# Mutating a minibinder against a Phnomibacter CHRD domain-containing protein

Target, a CHRD domain-containing protein from Phnomibacter: MLRWRKYLSVALLGVLLVPSWNCKKAIENAQEDFVVSLITNNLWVITLYSENGTDQTALFNGYDFKFNKDLTVYGRIAGQPDAAGTWKGDAAAMTITSAFPNGPAPLSKLTGVWNITRTTLTSVKSTRTENGVVYNLDLQKK

Starting minibinder: SEEEEKEARQALKRSQLRALRKELREAEEDYAEIKADIKSQEDKDELQYLSAYMKFLRDVMAPIAAAP

This is the structural model for those sequences.
Amino acid sequence: MLRWRKYLSVALLGVLLVPSWNCKKAIENAQEDFVVSLITNNLWVITLYSENGTDQTALFNGYDFKFNKDLTVYGRIAGQPDAAGTWKGDAAAMTITSAFPNGPAPLSKLTGVWNITRTTLTSVKSTRTENGVVYNLDLQKK
Amino acid sequence: SEEEEKEARQALKRSQLRALRKELREAEEDYAEIKADIKSQEDKDELQYLSAYMKFLRDVMAPIAAAP
């Protein structure tokens, strides 16, 4: 019983809970709060980064990422100042949009709209397709 | 008619709240079961998820219950 609910999608609940227009704003706020809570309660590490199947995960060795409720994210690695970026989740679209416009070279690769393809309690798999390049980005709770 | 529209809104409201209450009750039961016998980090992670999920359900139920 308990284990089948482990991977219940917020998107499925959103479909079941699309009510009259009178409640739409409040429900959208609750959905956003839920997504924000899941992301910001943990530190995250990159377990896969690839471009057209070419694995470049090693570029991110030693980094962790702190997502904050004010929509900032910090890429952190020992011996360097935290690199500031922004993020925004969209539960209805199943996306996370991130930007590191002035970050160190590896972090700028994370800028863009990431389509979430799978989640677990501790991991996120995502893709981005841009200018014919397919990117994969997997994150895991630290 | 206006009466038919009101009845439809109330029926939808009851159906939605029934489904949400069922989900909330099941999540509370799962939470209590895991809480009583935590065996792993996976269990702790699931409790954190369920806590956020139950809050989400309550946050959705309140405005639906208050809707005219």

All structures and binding effects described here come from computation rather than measurement.

## Trial 1: I34M

Relative to the starting sequence, I34M weakens the predicted association with the target. Ile34, in the binder's first helix, has no stable target contact. Methionine reaches the target's Trp4, but the binder also shifts position, which may cost more than the new contact provides. The starting design remains the parent sequence.

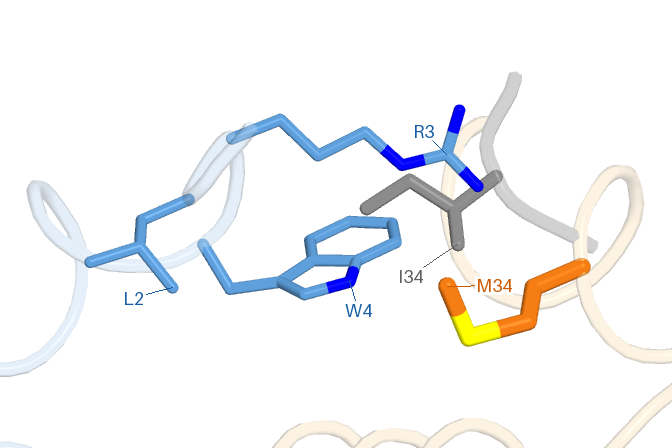
I34M near target Leu2, Arg3 and Trp4, with the old side chain in gray, the new one in orange and target residues in blue. These views use one predicted model apiece and draw its polar contacts as dashes; the text counts only contacts that most of the models share.

## Trial 2: A52F

With A52F, predicted affinity rises. Ala52, in the binder's second helix, touches only the target's Phe34. Phenylalanine keeps that contact and extends along the target helix to Ser37, Leu38 and Asn41. The ring probably buries surface that a methyl group cannot cover. A52F joins the parent sequence.

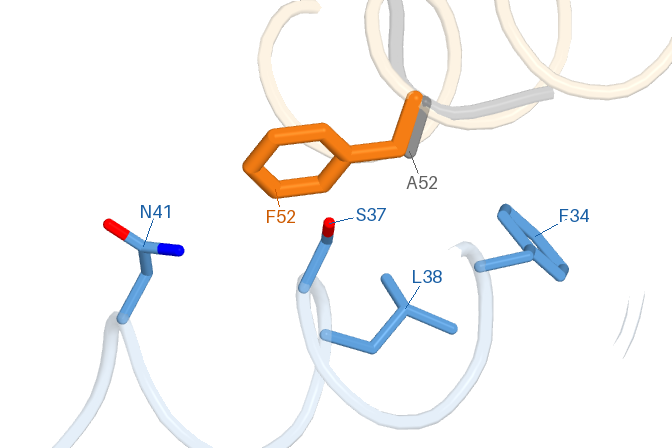
A52F with target Phe34, Ser37, Leu38 and Asn41.

## Trial 3: Q16L

Under Q16L, the interface is expected to become stronger. In the first helix, Gln16 only grazes the target's Leu16, Leu17, Pro19 and Ser20. Leucine settles against target Gly14 and Val15, a nonpolar surface likely to suit it better than an amide. The binder also moves: its Lys13, Ile64 and Ala67 all meet target Trp21, while its Phe56 leaves target Leu13. The benefit may therefore owe something to the new placement. Q16L is carried forward.

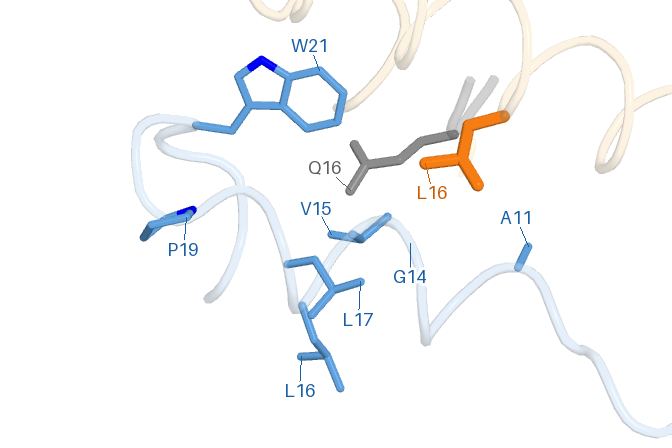
Q16L with target residues including Gly14, Val15, Pro19 and Trp21.

## Trial 4: D45R

The model suggests that D45R hinders recognition of the target. Asp45, in the second helix, lies against the target's loop residues Leu121 and Thr122. Arginine keeps Thr122 and hydrogen-bonds to the backbone of target Lys142, but gives up Leu121. Binder Gln48 also loses its hydrogen bonds to target Asn41, Asn42 and Lys141. These losses, and perhaps a positive charge placed near lysines, seem to outweigh the new bond. Asp45 stays.

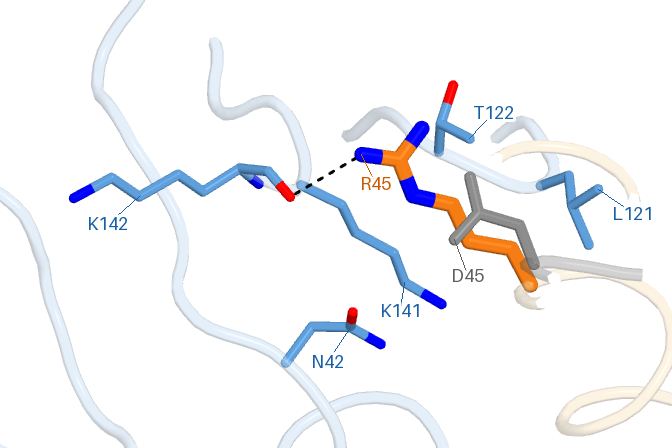
D45R with target Asn42, Leu121, Thr122, Lys141 and Lys142.

## Trial 5: P68A

Relative to the parent sequence, P68A leaves the predicted association about the same. The binder's last residue brushes target Trp21 as proline and target Asn22 as alanine. Neighboring Ala67 loses its contact with Trp21 at no evident cost, suggesting that the tail contributes little. The mutation is not kept.

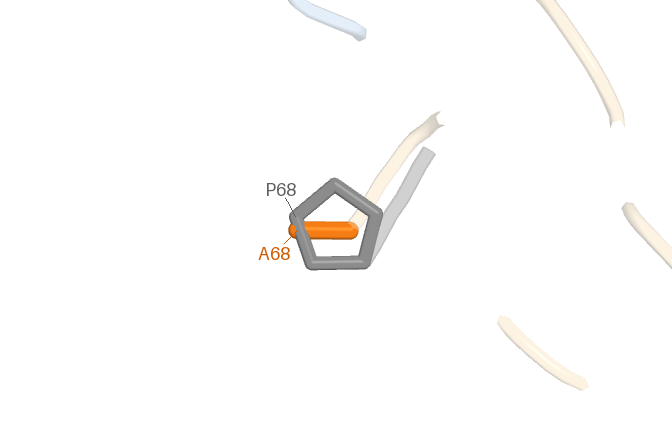
P68A, with no target residue close enough to be drawn.

## Trial 6: Y53L

Predicted affinity falls sharply with Y53L. Tyr53, in the second helix, rests against the target's Tyr7 and Phe34 and hydrogen-bonds to the Tyr7 backbone. Leucine still touches both residues but cannot form that bond. Binder Asp45 and Ala67 also lose contact with target Leu121 and Trp21, respectively. Hydrophobicity alone appears insufficient here, although the trial cannot separate the value of the hydroxyl from that of the ring. Tyr53 is retained.

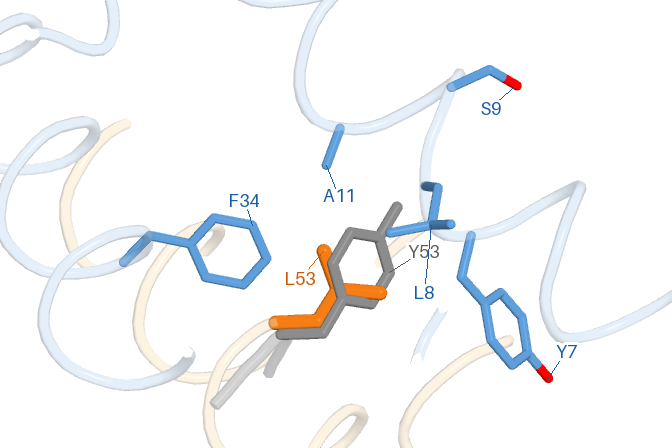
Y53L with target Tyr7, Leu8, Ser9, Ala11 and Phe34.

## Trial 7: F56M

Under F56M, the modelled interface becomes weaker. Phe56, about a helical turn beyond Tyr53, spans the target's Leu12, Ala30, Gln31 and Phe34. Methionine keeps only Phe34 of these and picks up Ala11. Elsewhere, the first helix gains contacts, but Asp45 and Gln48 lose some. A flexible, narrow side chain probably fills this site less well than a broad ring. The parent sequence keeps Phe56.

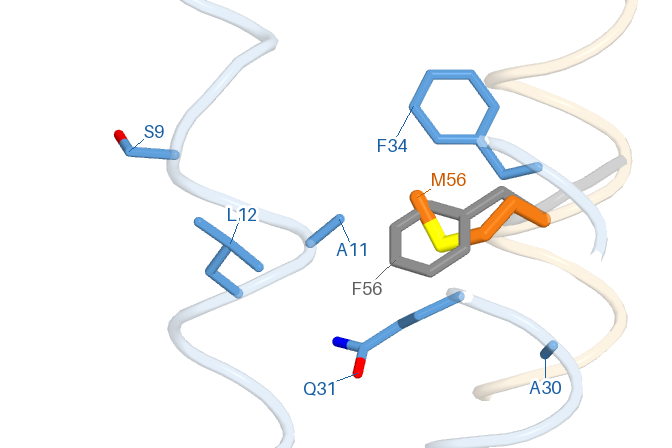
F56M with target residues including Ala11, Leu12, Ala30, Gln31 and Phe34.

## Trial 8: I64W

According to the model, I64W greatly hinders recognition. Ile64, late in the second helix, nestles against the target's Trp21 and Ile27, whereas tryptophan finds no lasting contact. The binder shifts, separating its Lys13 from target Trp21, its Pro63 from Ala26 and its Asp45 from Leu121. A new salt bridge between Asp45 and target Lys141 does not compensate. The indole is probably too bulky for the space, and Ile64 stays.

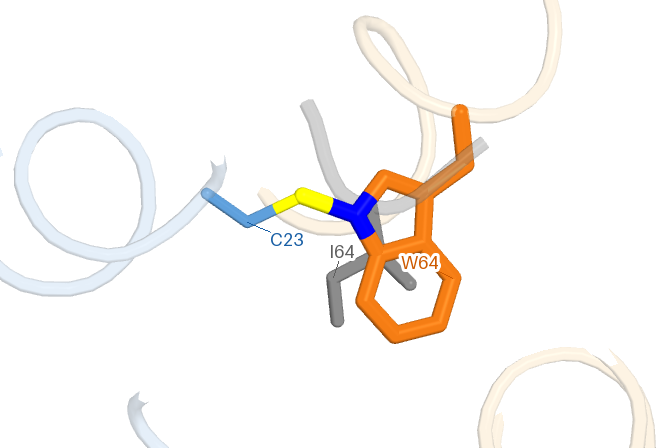
I64W near target Cys23, with the old binder laid onto the new pose.

## Trial 9: F52L

Compared with the parent sequence, F52L weakens the predicted association. Leucine preserves the contacts with target Phe34, Ser37 and Leu38 but falls short of Asn41, and binder Asp45 again loses target Leu121. Since both alanine and leucine fare worse than phenylalanine, this position seems to reward the reach and flat face of the ring. Phe52 is retained.

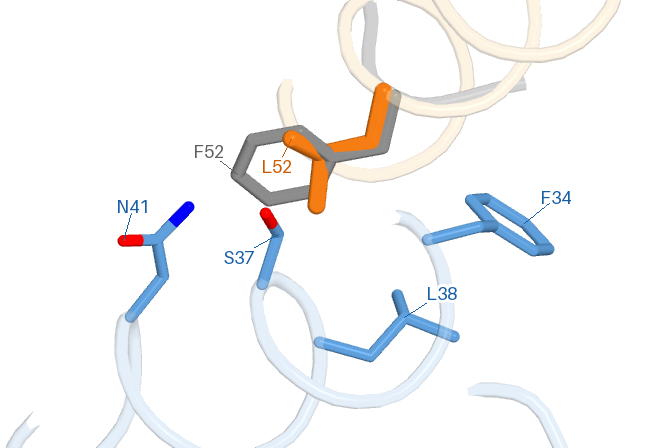
F52L with target Phe34, Ser37, Leu38 and Asn41.

## Trial 10: L20Y

Predicted affinity holds roughly level with L20Y. Leu20, in the first helix, only skims the target's Ala11. Tyrosine lies against target Gly14 and hydrogen-bonds to its backbone. The contacts do not explain why this brings no gain, though a new hydrogen bond often just replaces one made with water. The mutation is set aside.

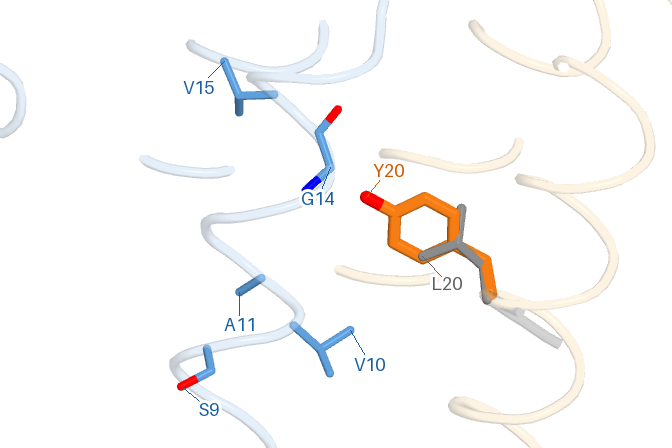
L20Y with target Ser9, Val10, Ala11, Gly14 and Val15.

## Trial 11: F56L

Under F56L, the interface is expected to become much weaker. Phenylalanine contacts the target's Leu12, Ala30, Gln31 and Phe34, but with leucine the binder cannot be placed reliably, so no new contacts can be assigned. Together with F56M, this suggests that the site needs the size and shape of an aromatic ring. Phe56 stays.

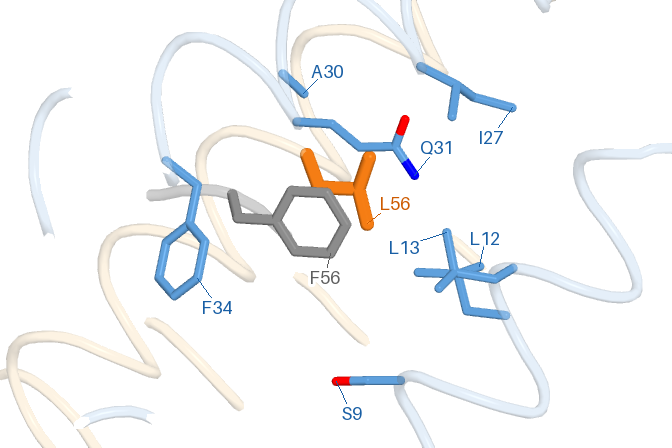
F56L with target residues including Leu12, Ala30, Gln31 and Phe34.

## Trial 12: D45Y

The model suggests that D45Y enhances recognition. Tyrosine keeps aspartate's contacts with target Leu121 and Thr122, adds packing against Lys141 and hydrogen-bonds to the Lys142 backbone. Binder Glu23 and Phe56 gain contacts with target Val10 and Ala11, respectively, while Gln48 loses its bond to Lys141.

Arginine also reaches the Lys142 backbone, so that bond alone cannot account for the improvement. More likely, the neutral ring covers Leu121 and the aliphatic part of Lys141 while disturbing Gln48 less. D45Y enters the parent sequence.

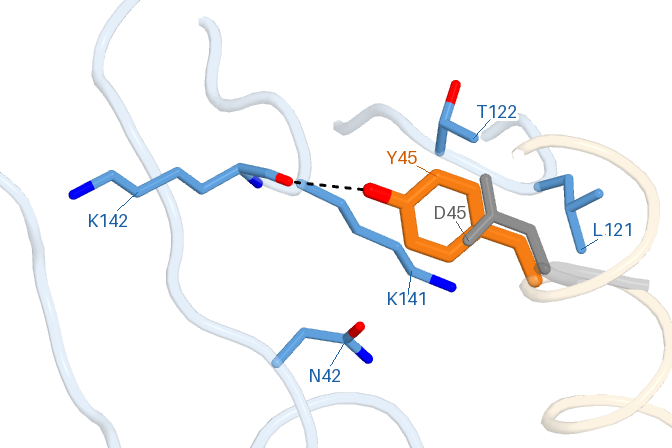
D45Y with target Asn42, Leu121, Thr122, Lys141 and Lys142.

## Trial 13: P63A

Relative to the parent sequence, P63A makes little difference to the predicted association. Pro63, in the second helix, sits against the target's Ala26, whereas alanine only lightly touches Cys23, Ala26 and Ile27. Binder Ala67 gains target Cys23 as Ile64 loses target Ile27, and these changes may offset one another. Pro63 is kept.

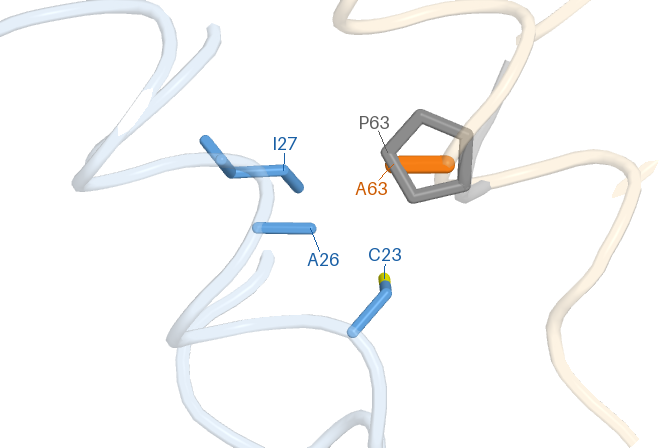
P63A with target Cys23, Ala26 and Ile27.

## Trial 14: K6E

With K6E, predicted affinity is essentially flat. Neither lysine nor glutamate at this early position in the first helix makes a persistent target contact, which probably explains why reversing the charge matters so little. The parent sequence is unchanged.

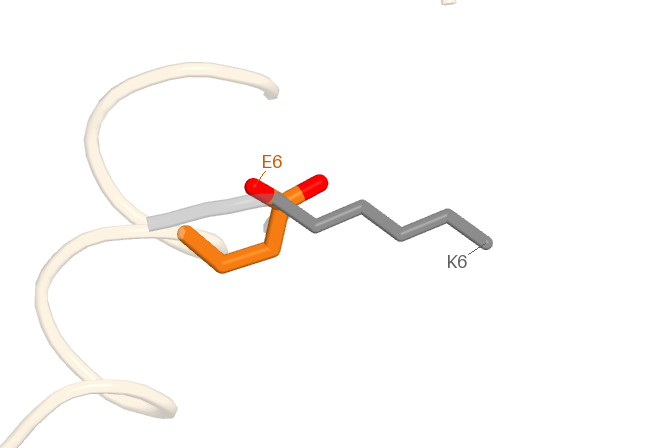
K6E, with no target residue near enough to be drawn.

## Trial 15: I38V

Under I38V, the modelled interface is neither stronger nor weaker. Position 38 lies in the loop between the binder's helices, and neither residue engages the target consistently. Removing a methylene group here appears harmless, but the mutation is not adopted.

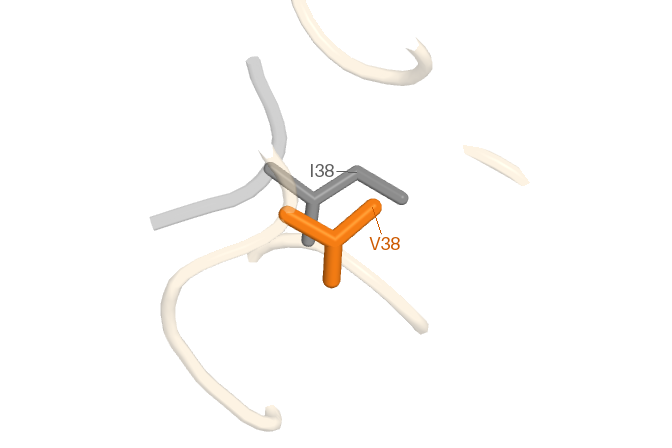
I38V, with no target residue within drawing distance.

## Trial 16: A67Q

The model suggests that A67Q has little effect on recognition. Ala67, in the binder's tail, touches the target's Trp21. Glutamine keeps that contact, adds Cys23 and hydrogen-bonds to both the backbone and side chain of Asn22. Far away, however, the salt bridge between binder Glu46 and target Arg3 disappears. The changes may cancel, or bonds from a mobile tail may be worth little. Ala67 stays.

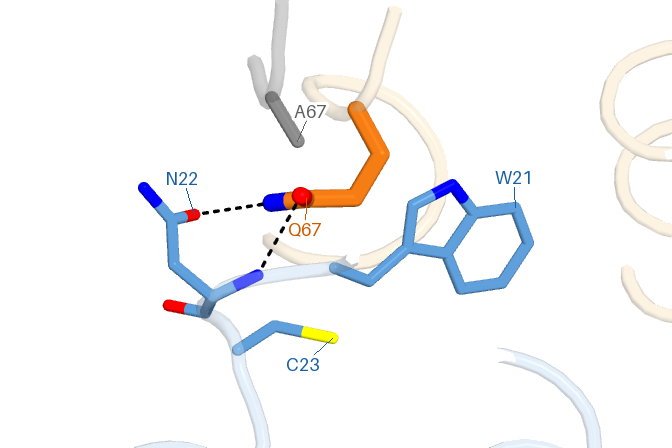
A67Q with target Trp21, Asn22 and Cys23.

## The resulting design

The best design carries A52F, Q16L and D45Y. It is predicted to bind far better than the starting minibinder, and its interface is modelled with confidence.

Final sequence: SEEEEKEARQALKRSLLRALRKELREAEEDYAEIKADIKSQEDKYELQYLSFYMKFLRDVMAPIAAAP

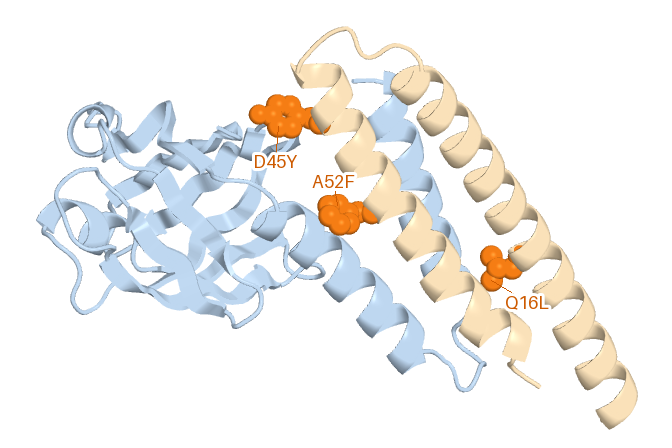
The final complex, with the target in pale blue, the binder in pale orange and side chains that differ from the start as orange spheres.

## What this target wants from a binder

The predictions favor an aromatic face on the binder's second helix. Tyr49, Phe52, Tyr53 and Phe56 all contact the target's Phe34, and Tyr53 also hydrogen-bonds to the backbone of target Tyr7. Tyr49 is never varied, but every aliphatic alternative at 52, 53 and 56 fares worse, with leucine at 53 or 56 especially costly.

At one end of this face, the predictions favor tyrosine at 45, against target Leu121, Thr122 and Lys141, over aspartate or arginine. Nearby, binder Gln48 hydrogen-bonds to target Asn41 and Asn42, and Glu46 pairs with target Arg3, although neither is tested directly. At the other end, medium-sized hydrophobic side chains are preferred: leucine at 16, against target Gly14 and Val18, and isoleucine at 64, against target Val18, Trp21 and Ile27.

The mutations to avoid are those that remove the central rings, along with tryptophan at 64, arginine at 45 and methionine at 34. Binder positions 6, 20, 38, 63, 67 and 68 tolerate the substitutions tried without a predicted gain, even where new hydrogen bonds form. Overall, the predictions favor well-fitted packing that preserves the surrounding contacts.